How does a binder grip a surface where aromatic rings and prolines lie among acidic side chains? This site on the bacterial tautomerase PptA, built from loops and a helical stretch, poses that problem: nonpolar groups favor burial, while carboxylates need water or a polar partner.

Target sequence: MPHVDIKCFPRELTDEQKTALAADITEVLIRHLNSKESAVSVALTQVEPDAWQAVWDSEIAPQMAQLIKQPGYSM

Starting nanobody: QVQLQESGGGLVQAGGSLRLSCAASGSSLRFQYTGWYRQAPGKLRELVAAILGNGRTMYADSVKGRFTISRDNAKNTVYLQMNSLKAEDTAVYYCNAWLRISGRVNDYWGQGTQVTVSS

The predicted pose of the binder on its target:
């Protein structure tokens, strides 16, 4: 039962662009996690750049060693 | 119609300094985020430094203490001061800016400026 929560800076995205993004992520999870398509959920949360410090402090820095891909930057 | 113009690249000796500029053209724009990225041949584009709308900064570990990002809102320009340059800093440097214009947010890329550090 994979769940993906994407946090990114705001940008204008059409429904088609969001659908394409979710499809590509779902395909990756099917391939690498042997998931069924119906088991995947994908959320997209837009975060204002000035609020990124909160994402860093709560979700990135505390678990840096456990991330499977680490950021190339620090705050 | 927004354009970003990078400038300040060039050839410099190791240990030298350069200042890159990223000027945004347009009226009634507000920087939400500006990042300097670099790409060396055969490598992926990587974040070097960024400045948020509120003035908070981000730095790649490889440039901390050597590079400083700053913004002049009156000139709609973001600067990257690069000190103590090393051969591994050789790359094309790109400016990426997230601008709010008339309530809408979009990102824009500059054309890139070459920085070459000779030993």
């Amino acid at each position: 039962m994979p769940h993906v929560d994407i946090k990114c800076f705001p940008r204008e995205l059409t429904d088609e662009q969001k659908t394409a993004l979710a499809a590509d992520i779902t395909e990756v999870l099917i391939r690498h996690l042997n998931s069924k398509e119906s088991a995947v959920s994908v959320a997209l949360t837009q975060v204002e750049p000035d609020a990124w410090q909160a994402v860093w402090d709560s979700e990135i820095a505390p678990q840096m060693a456990q991330l499977i891909k680490q950021p190339g930057y620090s705050m | 119609q927004v354009q970003l113009q990078e400038s300040g690249g060039g050839l410099v000796q190791a240990g030298g300094s350069l200042r890159l500029s990223c000027a945004a053209s347009g009226s009634s724009l507000r920087f939400q985020y500006t990042g300097w990225y670099r790409q060396a041949p055969g490598k992926l584009r990587e974040l070097v430094a960024a400045i948020l709308g509120n003035g908070r900064t981000m730095y790649a570990d490889s440039v901390k203490g050597r590079f400083t990002i700053s913004r002049d809102n009156a000139k709609n320009t973001v600067y990257l001061q690069m000190n103590s340059l090393k051969a591994e800093d050789t790359a094309v440097y790109y400016c990426n800016a997230w601008l709010r214009i008339s309530g809408r947010v979009n990102d824009y890329w500059g054309q890139g400026t070459q920085v070459t550090v000779s030993s």

Numbering runs sequentially along each chain, with no antibody scheme. All structures and outcomes here are computed, and none is confirmed by experiment. Each variant carries substitutions in the nanobody and is compared with the baseline, the best design so far.

Problem: Tyr33, Leu52, Asn54 and Trp98 together cover target Phe9, Pro10, Arg11, Pro49 and Asp50. Which binds more strongly, the baseline or a variant with Y33I, L52Q, N54K and W98F?

Solution: The baseline, by prediction. The variant has no reliable pose, so the loss cannot be traced to a contact.

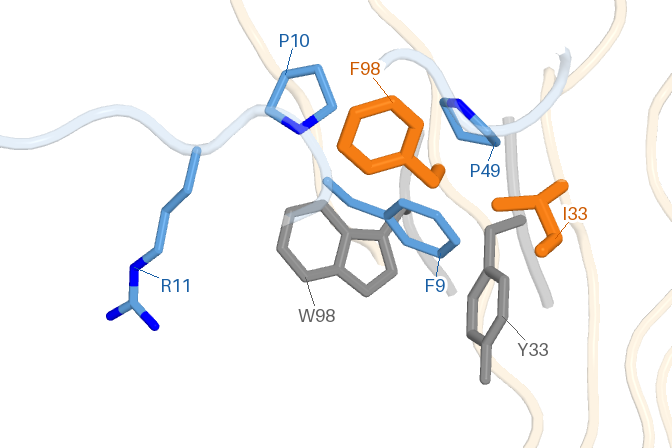
W98F and Y33I near target Phe9, Pro10 and Pro49, with old side chains gray, new ones orange and target residues blue. These views use one predicted model apiece and draw its polar contacts as dashes; a bond that most other predictions lack is treated as absent in the text.

Problem: In CDR2, Leu52 meets target Pro49, while the Asn54 and Tyr59 backbones hydrogen-bond to target Asp50 and Ser74. True or false: L52Y, N54K and Y59D boost affinity?

Solution: False; predicted affinity falls. The variant's placement is too uncertain to show why.

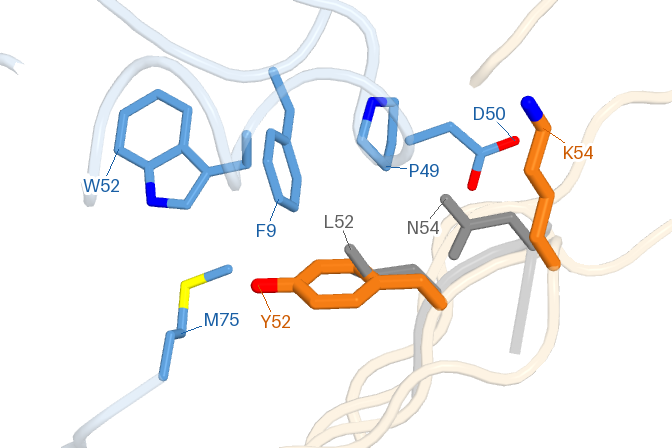
L52Y and N54K near target Pro49, Asp50 and Trp52.

Problem: What is the verdict on R56Y, which replaces a CDR2 arginine hydrogen-bonded to target Gln53?

Solution: Unfavorable, with weaker predicted binding. Tyrosine may fit poorly here, though no dependable pose confirms it.

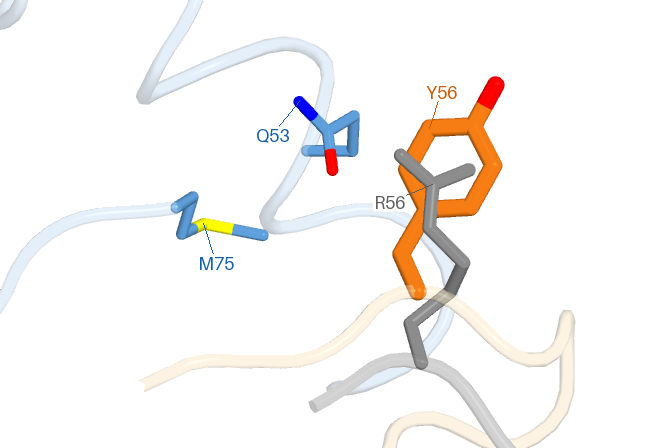
R56Y near target Gln53 and Met75.

Problem: Tyr33 and Leu52 flank target Pro49, Arg56 bonds to target Gln53, and Arg100 pairs with target Glu48. How does a variant with Y33R, L52H, R56K and R100Q rank?

Solution: The baseline is predicted to bind more strongly. The new contacts are unresolved, but polar groups may suit the proline patch poorly.

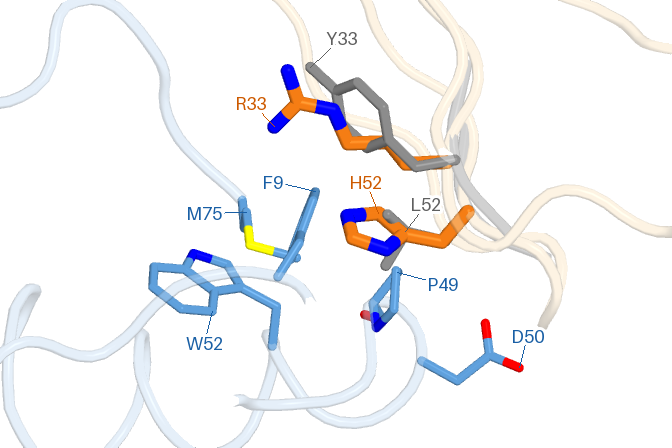
Y33R and L52H, overlaid on the baseline pose, near target Phe9 and Pro49.

Problem: Arg56 bonds to target Gln53, Arg104 grazes target Glu12, and Asp107 pairs with target Arg11. Do R56Y, R104K and D107N raise affinity?

Solution: No, computed affinity drops. There is no trustworthy pose, but R56Y, unfavorable alone, may contribute.

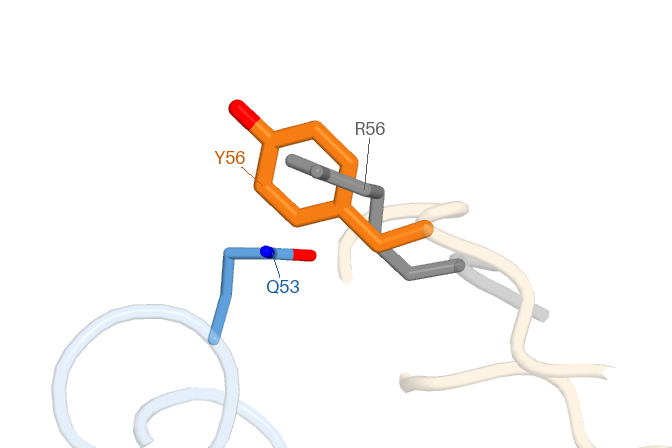
R56Y beside target Gln53.

Problem: Met58 lies against target Trp52, Tyr73 and Met75, while Arg56, Tyr59 and Arg100 engage target Gln53, Ser74 and Glu48. How do R56K, M58L, Y59N and R100I fare?

Solution: Unfavorably: modelled binding weakens. Without a settled pose, altered packing and a lost salt bridge are only candidate causes.

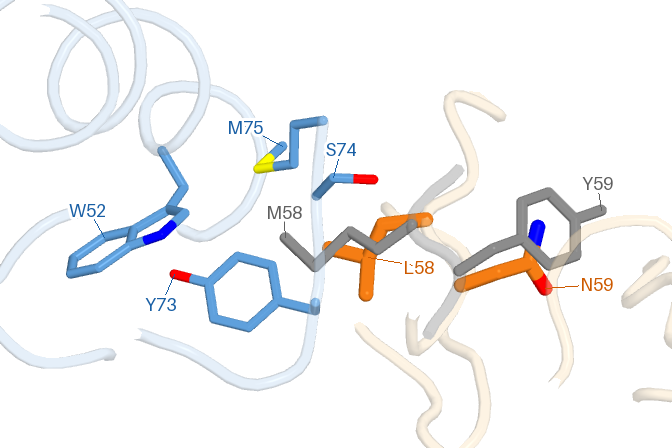
M58L and Y59N near target Trp52, Tyr73, Ser74 and Met75.

Problem: Gln32 rests on target Pro49, Arg56 bonds to target Gln53, and Val105 brushes target Pro10. Where do Q32S, R56P and V105W rank against the baseline?

Solution: The variant is predicted to bind more strongly and becomes the baseline. Trp105 in CDR3 spreads over target Pro10, Glu48 and Pro49. Ser32 and Pro56 make little contact, and Asp107 loses its salt bridge. The large ring plausibly outweighs those losses, though no substitution is isolated.

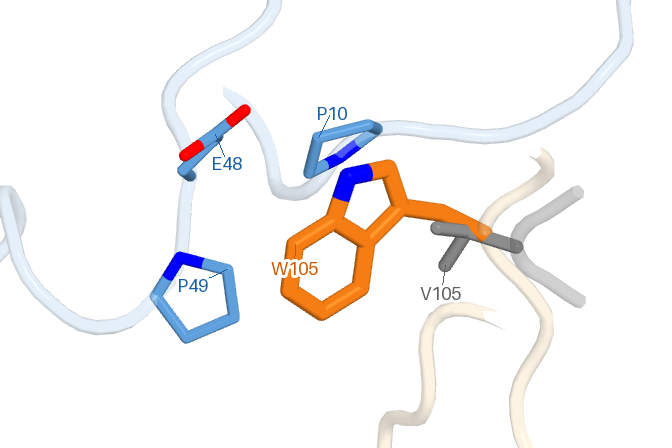
V105W near target Pro10, Glu48 and Pro49.

Problem: Gly53's backbone bonds to target Asp50, Trp98 covers target Phe9 and Arg11, Arg100 grazes target Glu48, and Arg104 meets target Glu12. True or false: G53N, W98D, R100N and R104N improve affinity?

Solution: False; predicted affinity falls sharply. No clear pose emerges, but adding an acid and removing two arginines probably clashes with this acidic site.

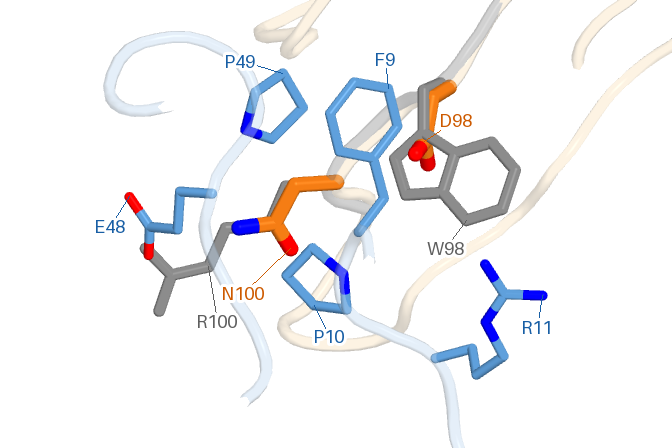
W98D and R100N, overlaid on the baseline pose, near target Phe9, Arg11 and Glu48.

Problem: Trp105 covers target Pro10, Glu48 and Pro49. What is the verdict on W105Y?

Solution: Unfavorable: computed binding is weaker. Tyrosine keeps those partners and adds a hydrogen bond to Glu48, so the contacts do not explain the result.

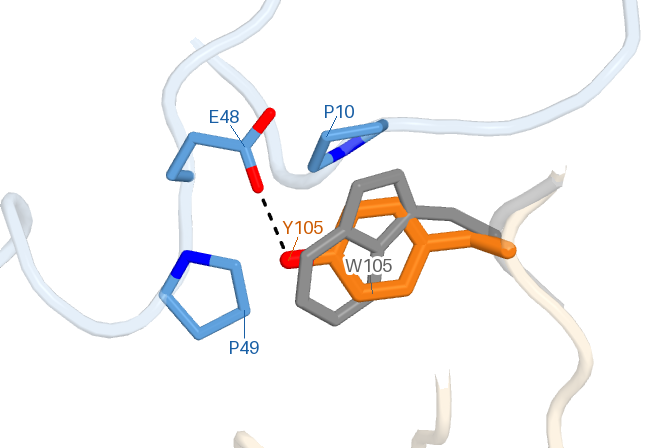
W105Y near target Pro10, Glu48 and Pro49.

Problem: Trp98 in CDR3 sits against target Phe9 and Arg11. Which binds more strongly, W98L or the baseline?

Solution: The prediction favors W98L, which is carried forward. Leucine contacts target Phe9 and Pro49, and Trp105 gains a backbone hydrogen bond to target Glu12, although Gly53 loses its bond to target Asp50. A smaller nonpolar side chain may let CDR3 settle better.

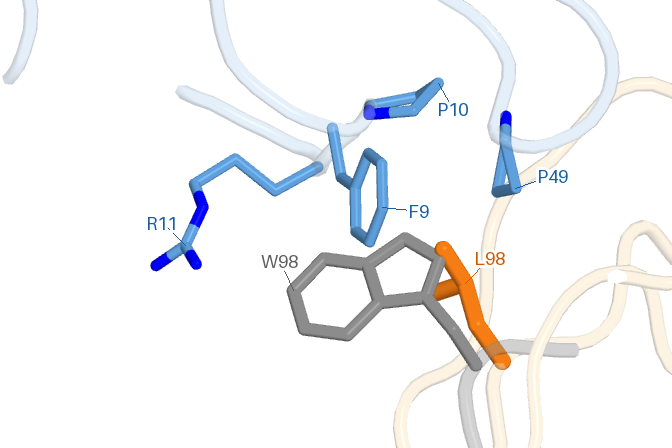
W98L near target Phe9, Arg11 and Pro49.

Problem: Trp105 now touches target Pro10 and Glu48 and bonds to target Glu12. Does W105M boost affinity?

Solution: No, predicted affinity stays about level, and tryptophan remains. Methionine keeps only Pro10, suggesting that nonpolar fit matters more here than the extra contacts.

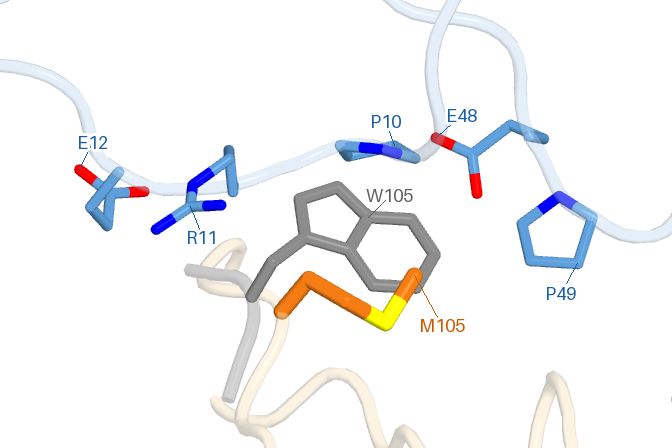
W105M near target Pro10, Glu12 and Glu48.

Problem: Tyr33 and Leu52 flank target Pro49, Asn54 holds target Asp50, and Arg104 pairs with target Glu12. How do Y33T, L52D, N54S and R104Y fare?

Solution: Modelled binding is far weaker. The pose is uncertain, but reduced nonpolar cover and a more negative charge are plausible causes.

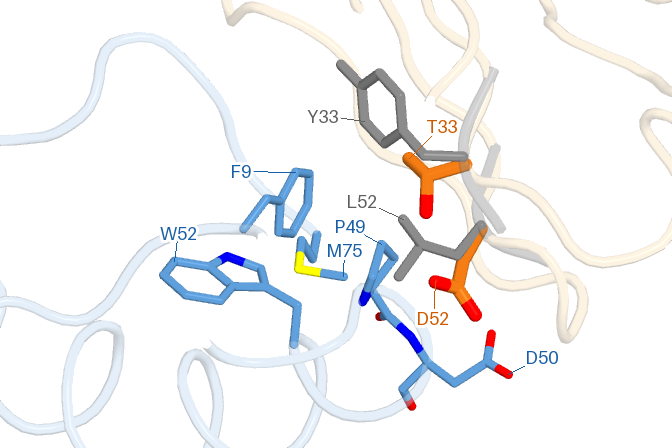
L52D and Y33T, overlaid on the baseline pose, near target Phe9, Pro49 and Asp50.

Problem: Thr57 in CDR2 only skims target Ser74 and Met75. How does T57N rank?

Solution: The baseline is expected to bind more strongly. Asn57 is equally peripheral and Pro56 gains packing, but Ser32 leaves target Pro49 and Asn54 loses a bond to target Asp50. The cost may be indirect.

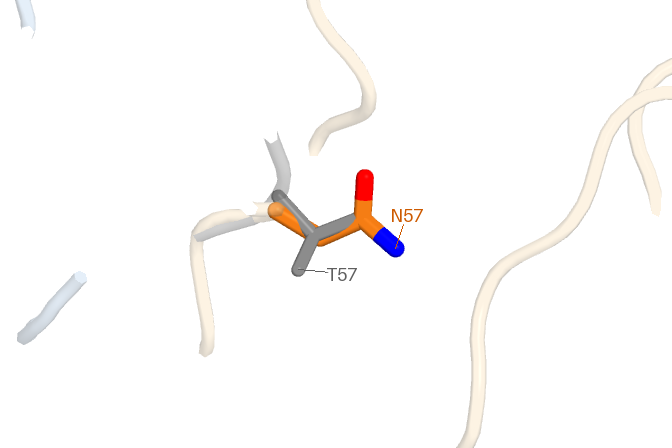
T57N, with no target residue near enough to draw.

Problem: Tyr59 bonds to target Ser74, backbone to backbone. True or false: Y59L raises affinity?

Solution: False; computed affinity is about unchanged, and the baseline stays. Leucine keeps the bond, presumably because it involves only main-chain atoms.

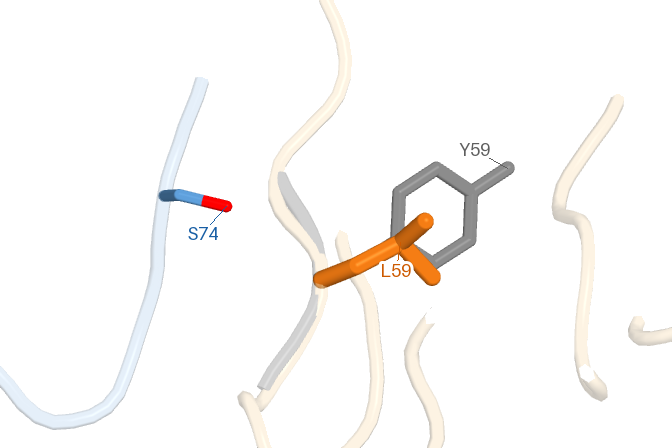
Y59L beside target Ser74.

Problem: Gly53 and Gly103 graze target Asp50 and Glu12, Leu98 meets target Phe9 and Pro49, and Arg100 pairs with target Glu48. What is the verdict on G53N, L98Y, R100F and G103F?

Solution: Strongly unfavorable for predicted binding. Asn53 and Tyr98 gain hydrogen bonds, but neither phenylalanine finds a steady partner. The Glu48 salt bridge goes, as do Arg104's packing and Trp105's bond at Glu12. Those losses may dominate.

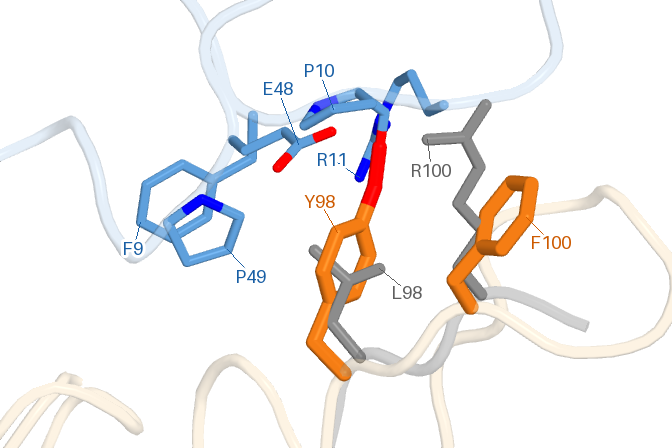
L98Y and R100F near target Phe9, Pro10 and Glu48.

Problem: Ser28 and Asn106 lack steady target contacts, Tyr59 bonds to target Ser74, and Arg100 pairs with target Glu48. How do S28T, Y59L, R100K and N106Y rank?

Solution: The variant shows stronger predicted binding and becomes the baseline. Leu59 keeps the backbone bond, Lys100 keeps the salt bridge, and Thr28 and Tyr106 gain no lasting partner. The contacts leave the improvement unexplained.

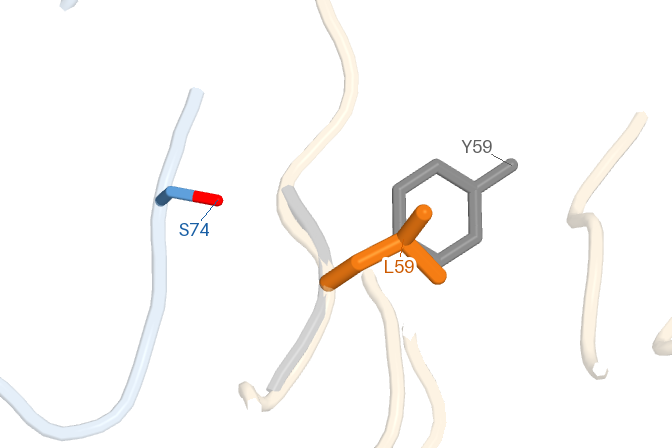
Y59L next to target Ser74.

Problem: In CDR1, Arg30 pairs with target Asp50 and Ser32 touches target Pro49, while Leu98 meets target Phe9. Do R30T, S32R and L98Q boost affinity?

Solution: No, modelled affinity drops steeply. Arg32 gains a salt bridge to target Glu48, but Gln98 leaves Phe9, and both Thr30 and Asn54 fail to bond to Asp50. The new ion pair apparently cannot compensate.

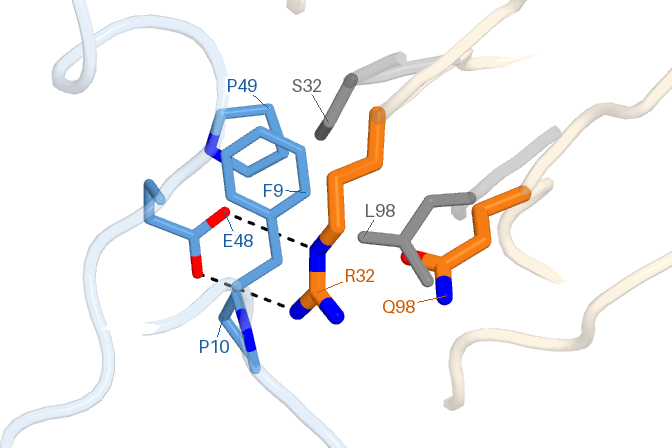
S32R and L98Q near target Phe9, Pro10, Glu48 and Pro49.

Problem: Leu52 in CDR2 rests on target Pro49. What is the verdict on L52V?

Solution: Unfavorable, with weaker computed binding. Valine still reaches Pro49, but Ser32 no longer does, and Asn54 loses packing and a hydrogen bond at target Asp50. The shorter side chain may shift its neighbors.

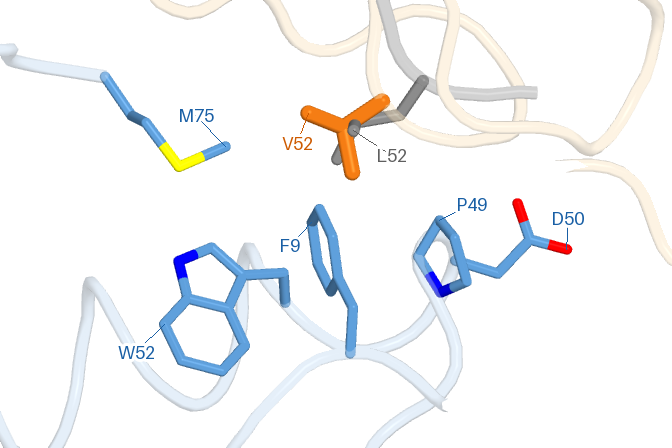
L52V near target Phe9, Pro49 and Asp50.

Problem: Arg30 and Asn54 hold target Asp50, Leu98 meets target Phe9, and Asp107 has no steady partner. Which binds more strongly, the baseline or a variant with R30V, N54D, L98F and D107T?

Solution: The baseline, by a wide predicted margin. Phe98 adds packing on target Pro10 and Pro49, but Val30 gives up the salt bridge and Asp54 puts a negative charge beside Asp50. Repulsion probably contributes.

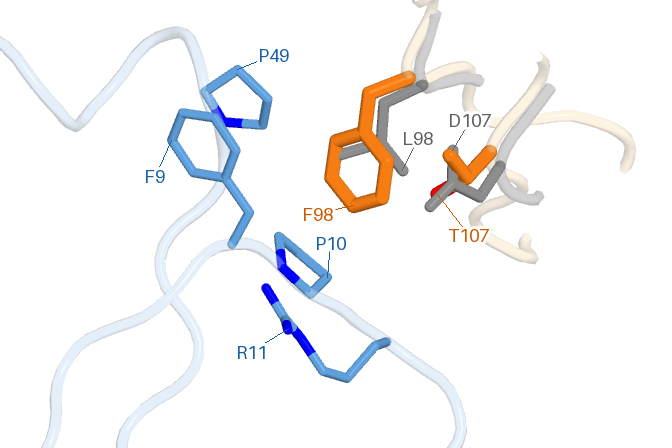
L98F and D107T near target Phe9, Pro10, Arg11 and Pro49.

The best design overall carries S28T, Q32S, R56P, Y59L, W98L, R100K, V105W and N106Y. It is predicted to bind far better than the start, with moderate confidence in the modelled interface.

Final sequence: QVQLQESGGGLVQAGGSLRLSCAASGSTLRFSYTGWYRQAPGKLRELVAAILGNGPTMLADSVKGRFTISRDNAKNTVYLQMNSLKAEDTAVYYCNALLKISGRWYDYWGQGTQVTVSS

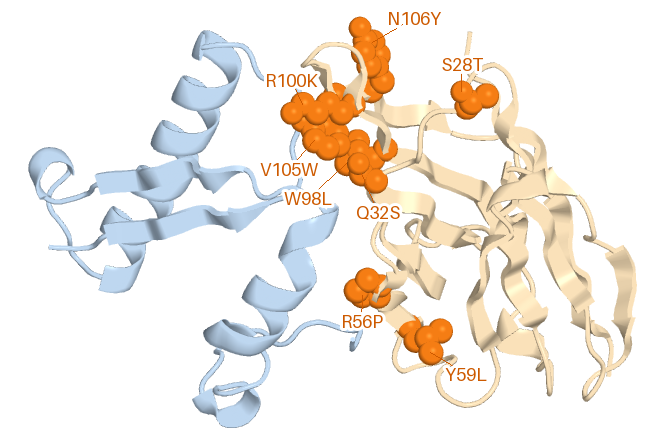
The final complex, with the target pale blue, the nanobody pale orange and substituted side chains as orange spheres.

What does this target want? The predictions favor nonpolar cover over its Phe9, Pro10 and Pro49, supplied by binder Tyr33, Leu52, Leu98 and Trp105. Fit seems to matter more than size: leucine outperforms valine at 52 and tryptophan at 98, while 105 takes tryptophan or methionine about equally and tyrosine less well.

Around that patch, the favored design meets each acid with a positive side chain: Arg30 for target Asp50, Lys100 for target Glu48 and Arg104 for target Glu12, with neutral Asn54 also bonding to Asp50. Binder Leu47 and Met58 lie against the target's C-terminal tail, and positions 59 and 61 hold it through backbone hydrogen bonds, with tyrosine or leucine accepted at 59.

The predictions disfavor tyrosine at binder position 56 and asparagine at 57. They also argue against removing the positive charges, placing acids near target Asp50 and making the nonpolar cover polar, although that evidence comes from combined substitutions.